The surface this nanobody covers on its target, an archaeal MoaD family protein, is made of helical segments and neighbouring loops, where acidic side chains lie among aromatic and aliphatic ones. Whether a design counts as a better or worse binder here rests on scoring its predicted structure, with nothing measured.

Target sequence: MVRVKLFANFREIAGTRELEIDAESVEELLKKLEESYPEFSRLYEYAIVMVNGRSVDDFSVRLEKNDVVALLPPVSGG

Starting nanobody: QVQLVESGGGLVQAGGSLRLSCAASGSTFFFFYQGWYRQAPGKQRELVAAIRGFGPADYADSVKGRFTLSRDNAKNTVYLQMNSLKPEDTAVYYCNVRRGNSYWGQGTQVTVSS

Structure prediction before any mutation:
Amino acid sequence: MVRVKLFANFREIAGTRELEIDAESVEELLKKLEESYPEFSRLYEYAIVMVNGRSVDDFSVRLEKNDVVALLPPVSGG
Amino acid sequence: QVQLVESGGGLVQAGGSLRLSCAASGSTFFFFYQGWYRQAPGKQRELVAAIRGFGPADYADSVKGRFTLSRDNAKNTVYLQMNSLKPEDTAVYYCNVRRGNSYWGQGTQVTVSS
Repeated sequence: MVRVKLFANFREIAGTRELEIDAESVEELLKKLEESYPEFSRLYEYAIVMVNGRSVDDFSVRLEKNDVVALLPPVSGG
Repeated sequence: QVQLVESGGGLVQAGGSLRLSCAASGSTFFFFYQGWYRQAPGKQRELVAAIRGFGPADYADSVKGRFTLSRDNAKNTVYLQMNSLKPEDTAVYYCNVRRGNSYWGQGTQVTVSS
């Protein structure tokens, strides 16, 4: 399981700050989250995605058990 | 830097088909908005089809049932399959992708003869 930390608009939509999800890549994780929370689709365009404290732009990056993925709000980057 | 390479335009008879491609390169970016716009001479640029997030695709009413937007994430490529083409579909077609910034292709001409 991968730990997901949800901030700001992501947290508000999901109604939680954290959840666990089974995913082998960032892309798969984001897809599964959108299936559960369709409104996430409009936030992804500007979102900052961090894996274990590091920002990533390559969403094919593989995830391992107990990795921490954070979704940060679009407002922080402009 | 993100670079977009558009292809697949050309001259086709009414009722024919074309498949437009837009390949993004220069990065491992995943785009959460990928779409096609078109602009006919003397008209405003209009949305044809787009995918936001992981789908489904949205289509302009004028192309529903005739055009299909799809993508190949492994190739970082989005496609527009255009079937049952009409002279009214004649335009320059522009690829647009977004991830924070908005990126546009140079455009590809589609000409549908009657």

Residues are numbered sequentially along each chain, without an antibody numbering scheme. Every mutation is in the nanobody, and each candidate is built from the running best and compared with it.

## Candidate 1: positions 29 and 100

This candidate changes phenylalanine 29 to glutamine in CDR1 and glycine 100 to arginine in CDR3. Phe29 rests against the target's Asp57, while Gly100 forms a backbone-to-backbone hydrogen bond with the target's Glu45.

The pair ranks about level with the starting design, which remains the running best. Gln29 still meets Asp57, and Arg100 keeps the backbone bond while adding a salt bridge to Asp57. The binder's Phe30 and Gly55 also gain backbone hydrogen bonds, so added contacts need not raise a ranking.

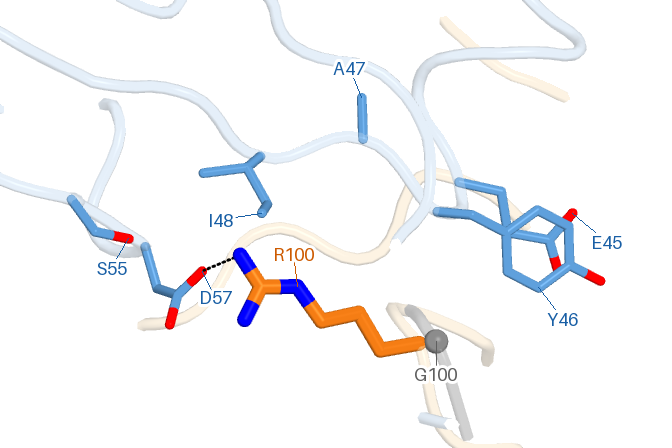
Glycine 100 to arginine near the target's Glu45 and Asp57, with the old side chain gray, the new one orange and target residues blue. Throughout, dashed lines are the polar contacts of just the one model drawn; a bond that most other predictions lack is treated as absent in the text.

## Candidate 2: position 28

The mutation is threonine 28 to leucine, at a CDR1 position that only grazes the target's Asp57 and Asp58.

Leucine is predicted to impair binding and is dropped. The model cannot place this variant reliably, but a larger, purely hydrophobic side chain is plausibly a poor neighbour for carboxylates that prefer to stay hydrated.

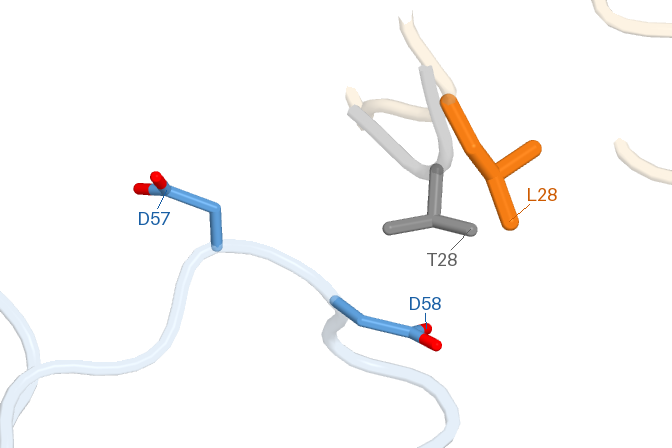
Threonine 28 to leucine beside the target's Asp57 and Asp58.

## Candidate 3: positions 28 and 55

Next come threonine 28 to isoleucine and, in CDR2, glycine 55 to aspartate. Thr28 lies at the edge of the target's aspartate pair, and Gly55 brushes the target's Glu34.

This candidate ranks lower and is set aside. Its binding geometry is uncertain, and either mutation could be responsible: isoleucine is hydrophobic like leucine, and aspartate may be repelled by Glu34.

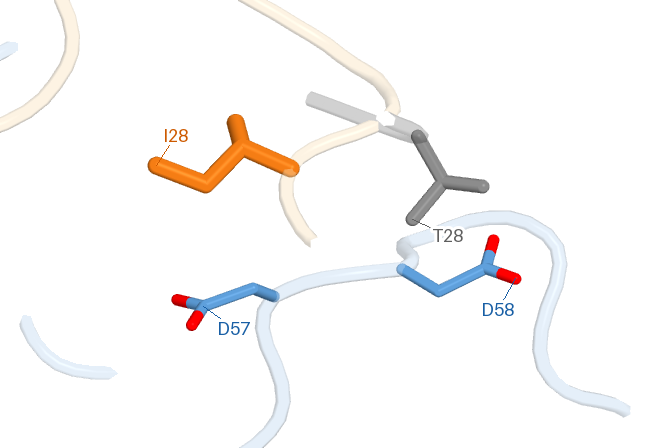
Threonine 28 to isoleucine beside the target's Asp57 and Asp58.

## Candidate 4: positions 30 and 52

Here the mutations are phenylalanine 30 to methionine in CDR1 and arginine 52 to glutamine in CDR2. Phe30 lies against the target's Glu27 and Phe59. Arg52 contacts the target's Ser41 and Arg42 and forms a salt bridge with Glu45.

The result is inferior by the score, so the starting design stays. No dependable complex emerges. Neutral glutamine cannot form a salt bridge, which may matter, but its effect is not separated from that of methionine.

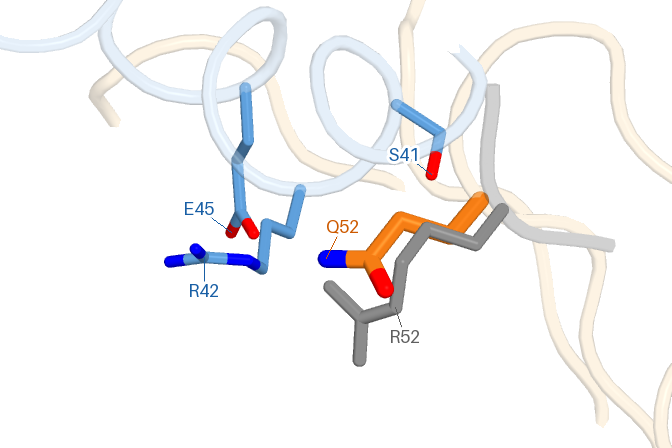
Arginine 52 to glutamine near the target's Ser41, Arg42 and Glu45.

## Candidate 5: positions 54 and 100

Phenylalanine 54 to glutamate is paired with glycine 100 to alanine. In CDR2, Phe54 nestles among the target's Glu27, Leu30, Lys31, Glu34 and Tyr44, and its backbone hydrogen-bonds to Glu34. Gly100 holds its backbone bond to Glu45.

The combination is predicted to be damaging and is not kept. The modelled arrangement is doubtful, but trading a well-surrounded ring for a negative charge near Glu27 and Glu34 is a likely cause. Alanine may also contribute.

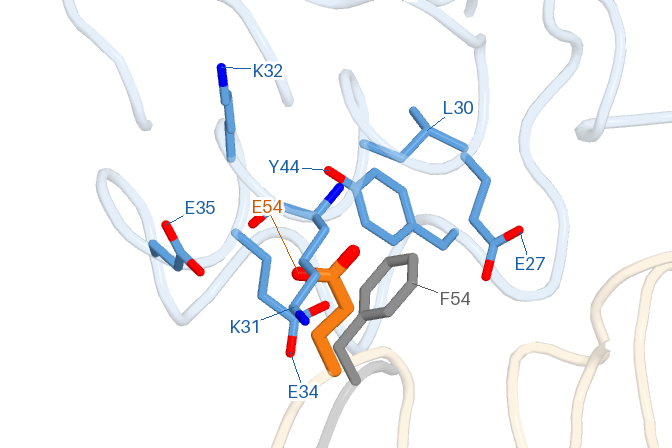
Phenylalanine 54 to glutamate, laid onto the earlier design's pose, among the target's Glu27, Leu30, Lys31, Glu34 and Tyr44.

## Candidate 6: positions 28 and 100

This candidate combines threonine 28 to asparagine with glycine 100 to arginine. The old residues offer a glancing contact with the target's Asp57 and Asp58 and a backbone bond to its Glu45, respectively.

Both are predicted to be tolerated, with no clear gain, and the running best is unchanged. Asn28 just reaches Asp58, and Arg100 again bridges to Asp57. A polar amide seems to suit this acidic edge better than leucine does.

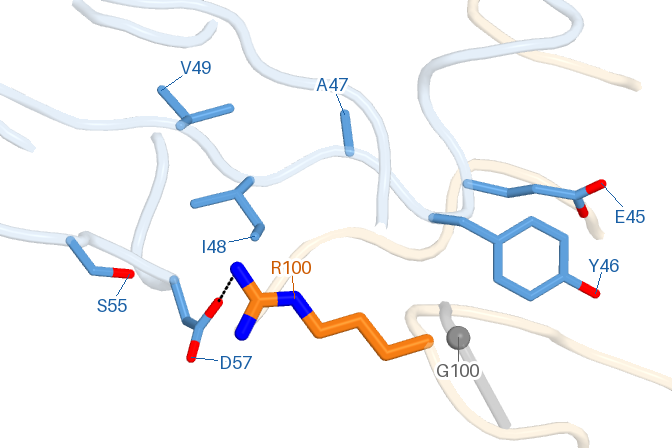
Glycine 100 to arginine near the target's Glu45, Tyr46, Ala47 and Asp57.

## Candidate 7: positions 28 and 32

Threonine 28 to asparagine now accompanies phenylalanine 32 to methionine, also in CDR1. Thr28 is peripheral, whereas Phe32 presses against the target's Leu30, Tyr44, Glu45 and Phe59.

This design ranks higher and becomes the running best. Asn28 still only skims the aspartates. Met32 gives up Leu30 but keeps the other partners, while the binder's Phe30 gains contact with the target's Asp58 and its Tyr33 with Glu45. Flexible methionine may let the loop settle more closely, although it is not tested alone.

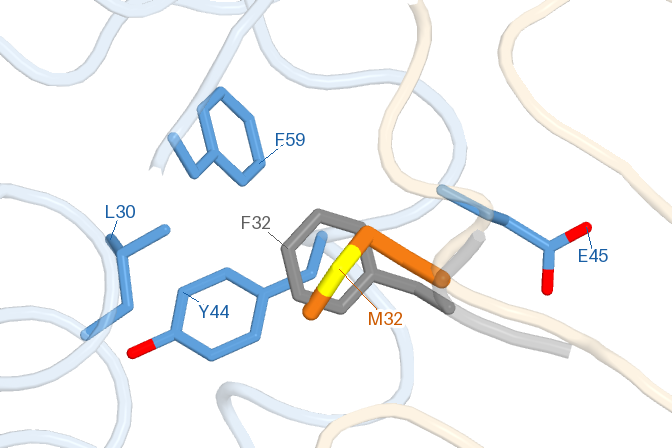
Phenylalanine 32 to methionine among the target's Leu30, Tyr44, Glu45 and Phe59.

## Candidate 8: positions 54 and 99

The mutations are phenylalanine 54 to aspartate and, in CDR3, arginine 99 to isoleucine. Phe54 occupies the site around the target's Leu30 and Tyr44. Arg99 forms a salt bridge with the target's Asp57 and lies against Phe59.

The candidate ranks far lower and is discarded. It has no trustworthy placement on the target. Both designs with an acid at position 54 fare poorly, suggesting that this site prefers a hydrophobic ring, though each carries a second mutation.

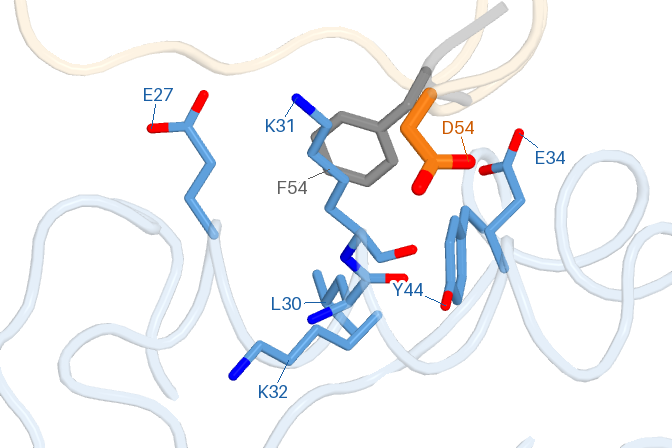
Phenylalanine 54 to aspartate, laid onto the earlier design's pose, among the target's Glu27, Leu30, Lys31, Glu34 and Tyr44.

## Candidate 9: positions 30 and 100

Phenylalanine 30 to methionine is tried with glycine 100 to arginine. Phe30 currently touches the target's Glu27, Asp58, Phe59 and Ser60, and Gly100 bonds to the backbone of Glu45.

Together they are predicted to improve binding, and both are carried forward. Met30 keeps Glu27 and Phe59, and Arg100 adds its salt bridge to Asp57. The binder's Arg98 now meets the target's Tyr46, while Arg99 hydrogen-bonds to the backbone of Tyr44 and Ala47. Since earlier candidates with Arg100 ranked level, its value may depend on the methionines in CDR1.

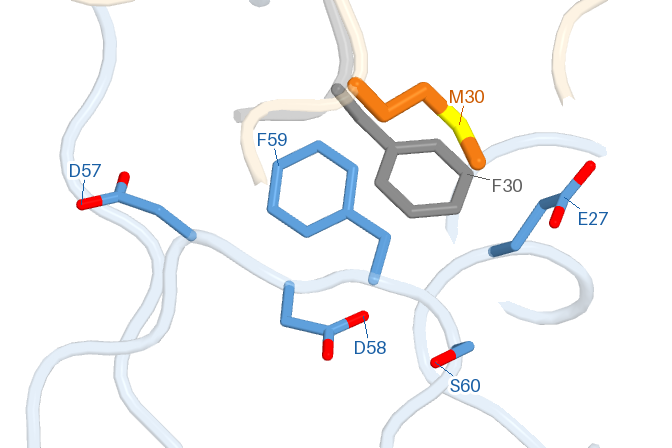
Phenylalanine 30 to methionine near the target's Glu27, Asp58, Phe59 and Ser60.

## Candidate 10: position 99

The single mutation is arginine 99 to asparagine. Arg99 bonds to the backbone of the target's Tyr44 and Ala47, pairs with Asp57 and leans on Phe59.

By the score this variant is greatly inferior, and Arg99 stays. Asn99 loses those interactions and merely brushes Glu45. The binder's Arg100 gains contact with the target's Tyr46, Ala47 and Ile48, while Arg98 loses Tyr46. A short polar side chain probably cannot fill the space beside Phe59.

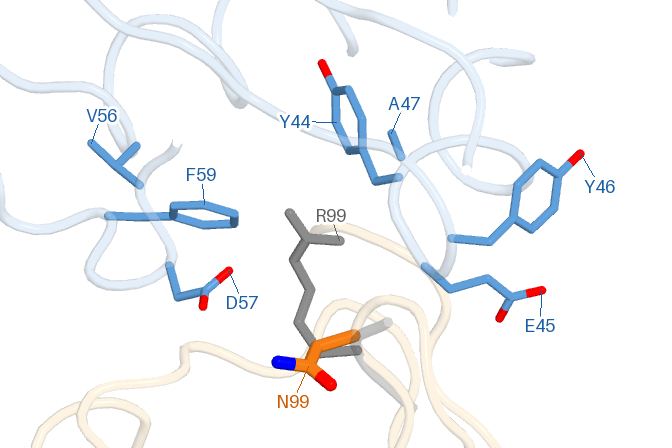
Arginine 99 to asparagine near the target's Tyr44, Glu45, Ala47, Asp57 and Phe59.

## Candidate 11: positions 55 and 99

This candidate changes glycine 55 to serine and arginine 99 to leucine. Gly55 has only slight contact with the target's Glu34, while Arg99 has its backbone partners, the Asp57 salt bridge and contact with Phe59.

The pair is predicted to be advantageous and gives a new running best. Ser55 hydrogen-bonds to Glu34 through both backbone and side chain. Leu99 gives up the polar bonds but sits against Asp57 and Phe59, and the binder's Met30 gains a backbone bond with Asp57. Covering Phe59 may matter more here than charge, particularly with Arg100 available to pair with Asp57, though the mutations share the credit.

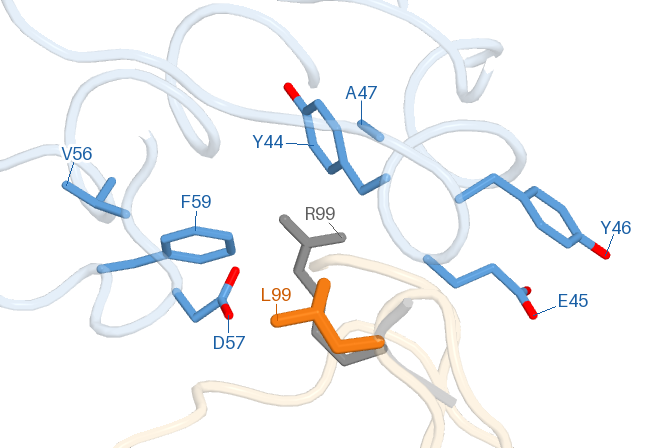
Arginine 99 to leucine near the target's Tyr44, Ala47, Asp57 and Phe59.

## Candidate 12: position 30

Methionine 30 to arginine replaces a residue that contacts the target's Glu27 and Phe59 and shares a backbone hydrogen bond with Asp57.

Arginine ranks lower, so Met30 is retained. Arg30 makes a salt bridge with Glu27 but loses both Phe59 and the backbone bond. The new charge pair apparently does not repay those losses.

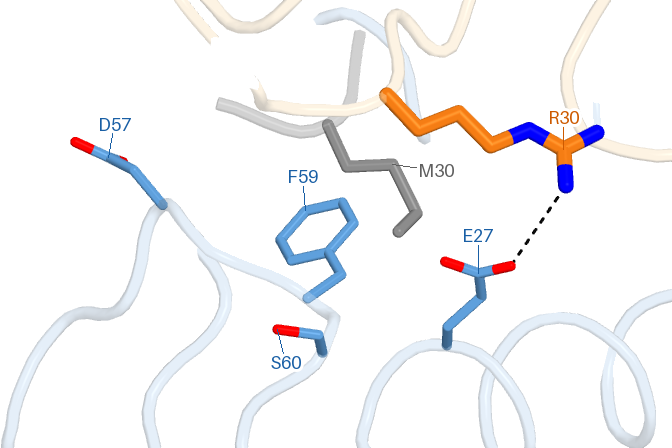
Methionine 30 to arginine near the target's Glu27, Asp57 and Phe59.

## Candidate 13: positions 32 and 55

Methionine 32 to leucine comes with serine 55 to glycine. Met32 touches the target's Tyr44, Glu45 and Phe59, and Ser55 hydrogen-bonds to Glu34.

This is predicted to impair binding severely, and neither mutation is kept. Leu32 loses Glu45, and Gly55 retains only the backbone bond to Glu34. The binder's Met30 and Leu99 both lose contact with Asp57. Leucine's branched shape, the missing hydroxyl or both may unsettle the fit.

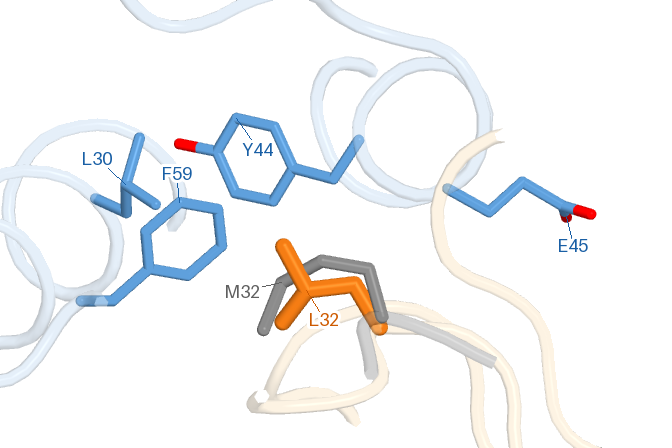
Methionine 32 to leucine among the target's Leu30, Tyr44, Glu45 and Phe59.

## Candidate 14: positions 98 and 100

Within CDR3, the mutations are arginine 98 to tyrosine and arginine 100 to lysine. Arg98 forms a salt bridge with the target's Glu45. Arg100 bonds to the backbone of Glu45 and Ala47, touches Tyr46 and pairs with Asp57.

The design ranks much lower and goes no further. Its position on the target is unresolved. Tyrosine removes a positive charge, and lysine lacks arginine's broad array of hydrogen-bond donors, so either could be costly.

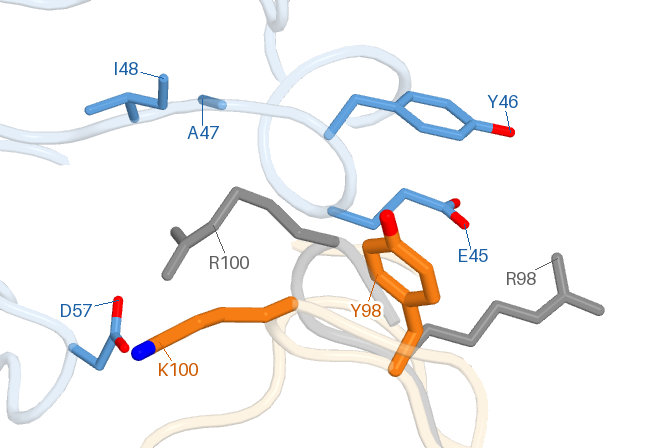
Arginine 98 to tyrosine and arginine 100 to lysine, laid onto the earlier design's pose, near the target's Glu45, Tyr46, Ala47 and Asp57.

## Candidate 15: positions 30 and 99

Here methionine 30 to histidine joins leucine 99 to serine. Both old residues contact the target's Phe59 and Asp57, and Met30 also reaches Glu27.

The prediction is that these are highly damaging, and the running best stands. His30 meets Phe59 and Ser60 but loses Glu27 and the Asp57 bond. Ser99 only grazes Glu45, and the binder's Met32 and Arg100 also shed contacts. This echoes Asn99, suggesting again that a small polar residue is insufficient, although histidine may add to the loss.

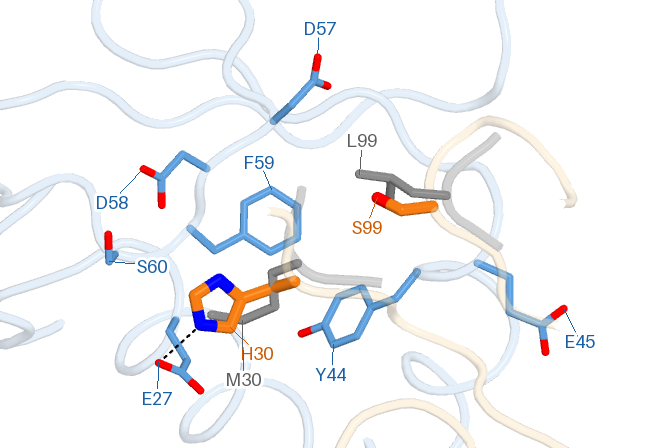
Methionine 30 to histidine and leucine 99 to serine near the target's Glu27, Glu45, Asp57, Phe59 and Ser60.

## Candidate 16: positions 33 and 99

This candidate pairs tyrosine 33 to arginine in CDR1 with leucine 99 to lysine. Tyr33 rests against the target's Glu45, and Leu99 against Asp57 and Phe59.

It is markedly inferior by the score and is abandoned. The model offers no reliable complex to explain why. Position 99 has accommodated arginine, so positive charge there is not a sufficient explanation, but extra charges near the binder's Arg98 and Arg100 might crowd one another.

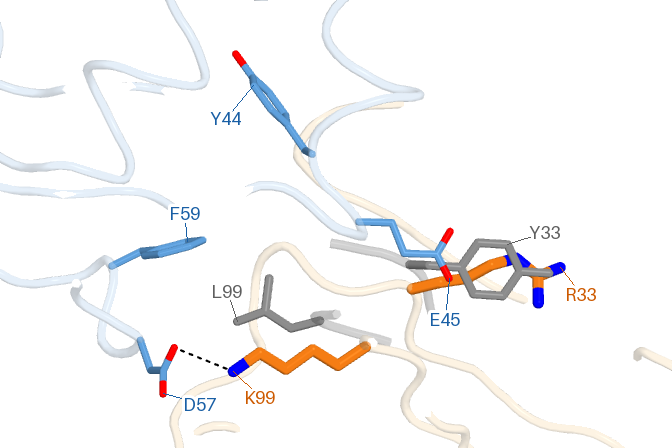
Tyrosine 33 to arginine and leucine 99 to lysine near the target's Tyr44, Glu45, Asp57 and Phe59.

## Candidate 17: position 29

Phenylalanine 29 to glutamine is now tried alone, replacing the ring that lies against the target's Asp57.

The mutation is predicted to improve binding and joins the running best. Gln29 touches the same residue, so the contacts do not explain the gain. A polar amide may be more comfortable beside a carboxylate, though the level result in candidate 1 suggests that context matters.

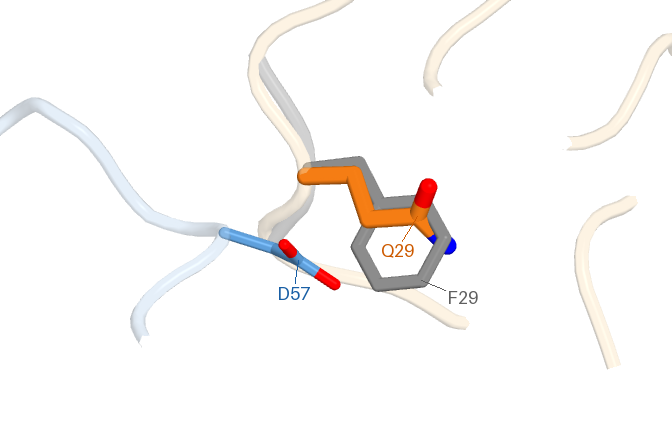
Phenylalanine 29 to glutamine beside the target's Asp57.

## What the predictions favor

The best design overall is candidate 17, which ranks far higher than the start and has a confidently modelled interface. It carries Asn28, Gln29, Met30, Met32, Ser55, Leu99 and Arg100 as its mutations.

Final nanobody: QVQLVESGGGLVQAGGSLRLSCAASGSNQMFMYQGWYRQAPGKQRELVAAIRGFSPADYADSVKGRFTLSRDNAKNTVYLQMNSLKPEDTAVYYCNVRLRNSYWGQGTQVTVSS

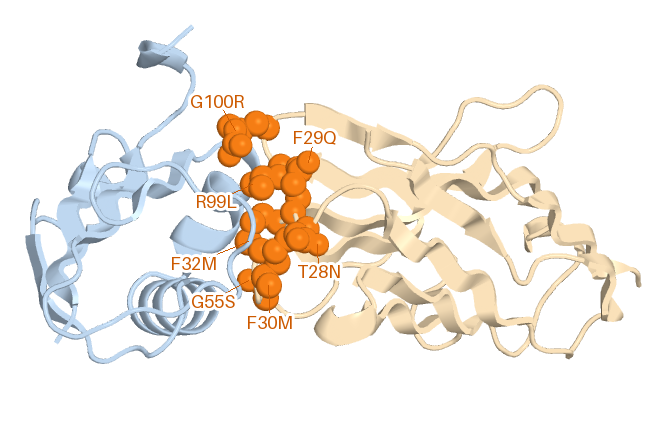
The final complex, with the target pale blue, the binder pale orange and side chains that differ from the start as orange spheres.

The predictions favor hydrophobic cover for the target's Phe59 and Tyr44. The binder's Met30, Met32 and Leu99 gather around Phe59, while its Phe54 fills the site by Leu30 and Tyr44.

Around that centre, they favor well-placed partners for the target's acids. The binder's Arg98 pairs with Glu45, which Tyr33 also contacts, and Arg100 pairs with Asp57 while bonding to the target's backbone. Ser55 offers a hydroxyl to Glu34 and Ser41, and the framework's Asn73 hydrogen-bonds to Glu27. Neutral amides at binder positions 28 and 29 suit the edge by Asp57 and Asp58.

The clearest things to avoid, each tested alone, are leucine at binder position 28, arginine at 30 and asparagine at 99. Paired mutations also argue, less firmly, against acids at 54 or 55, leucine at 32, serine at 99 and replacing the arginines at 98 and 100. On this acidic surface, the predictions favor a salt bridge only where the hydrophobic contacts and backbone bonds around it survive.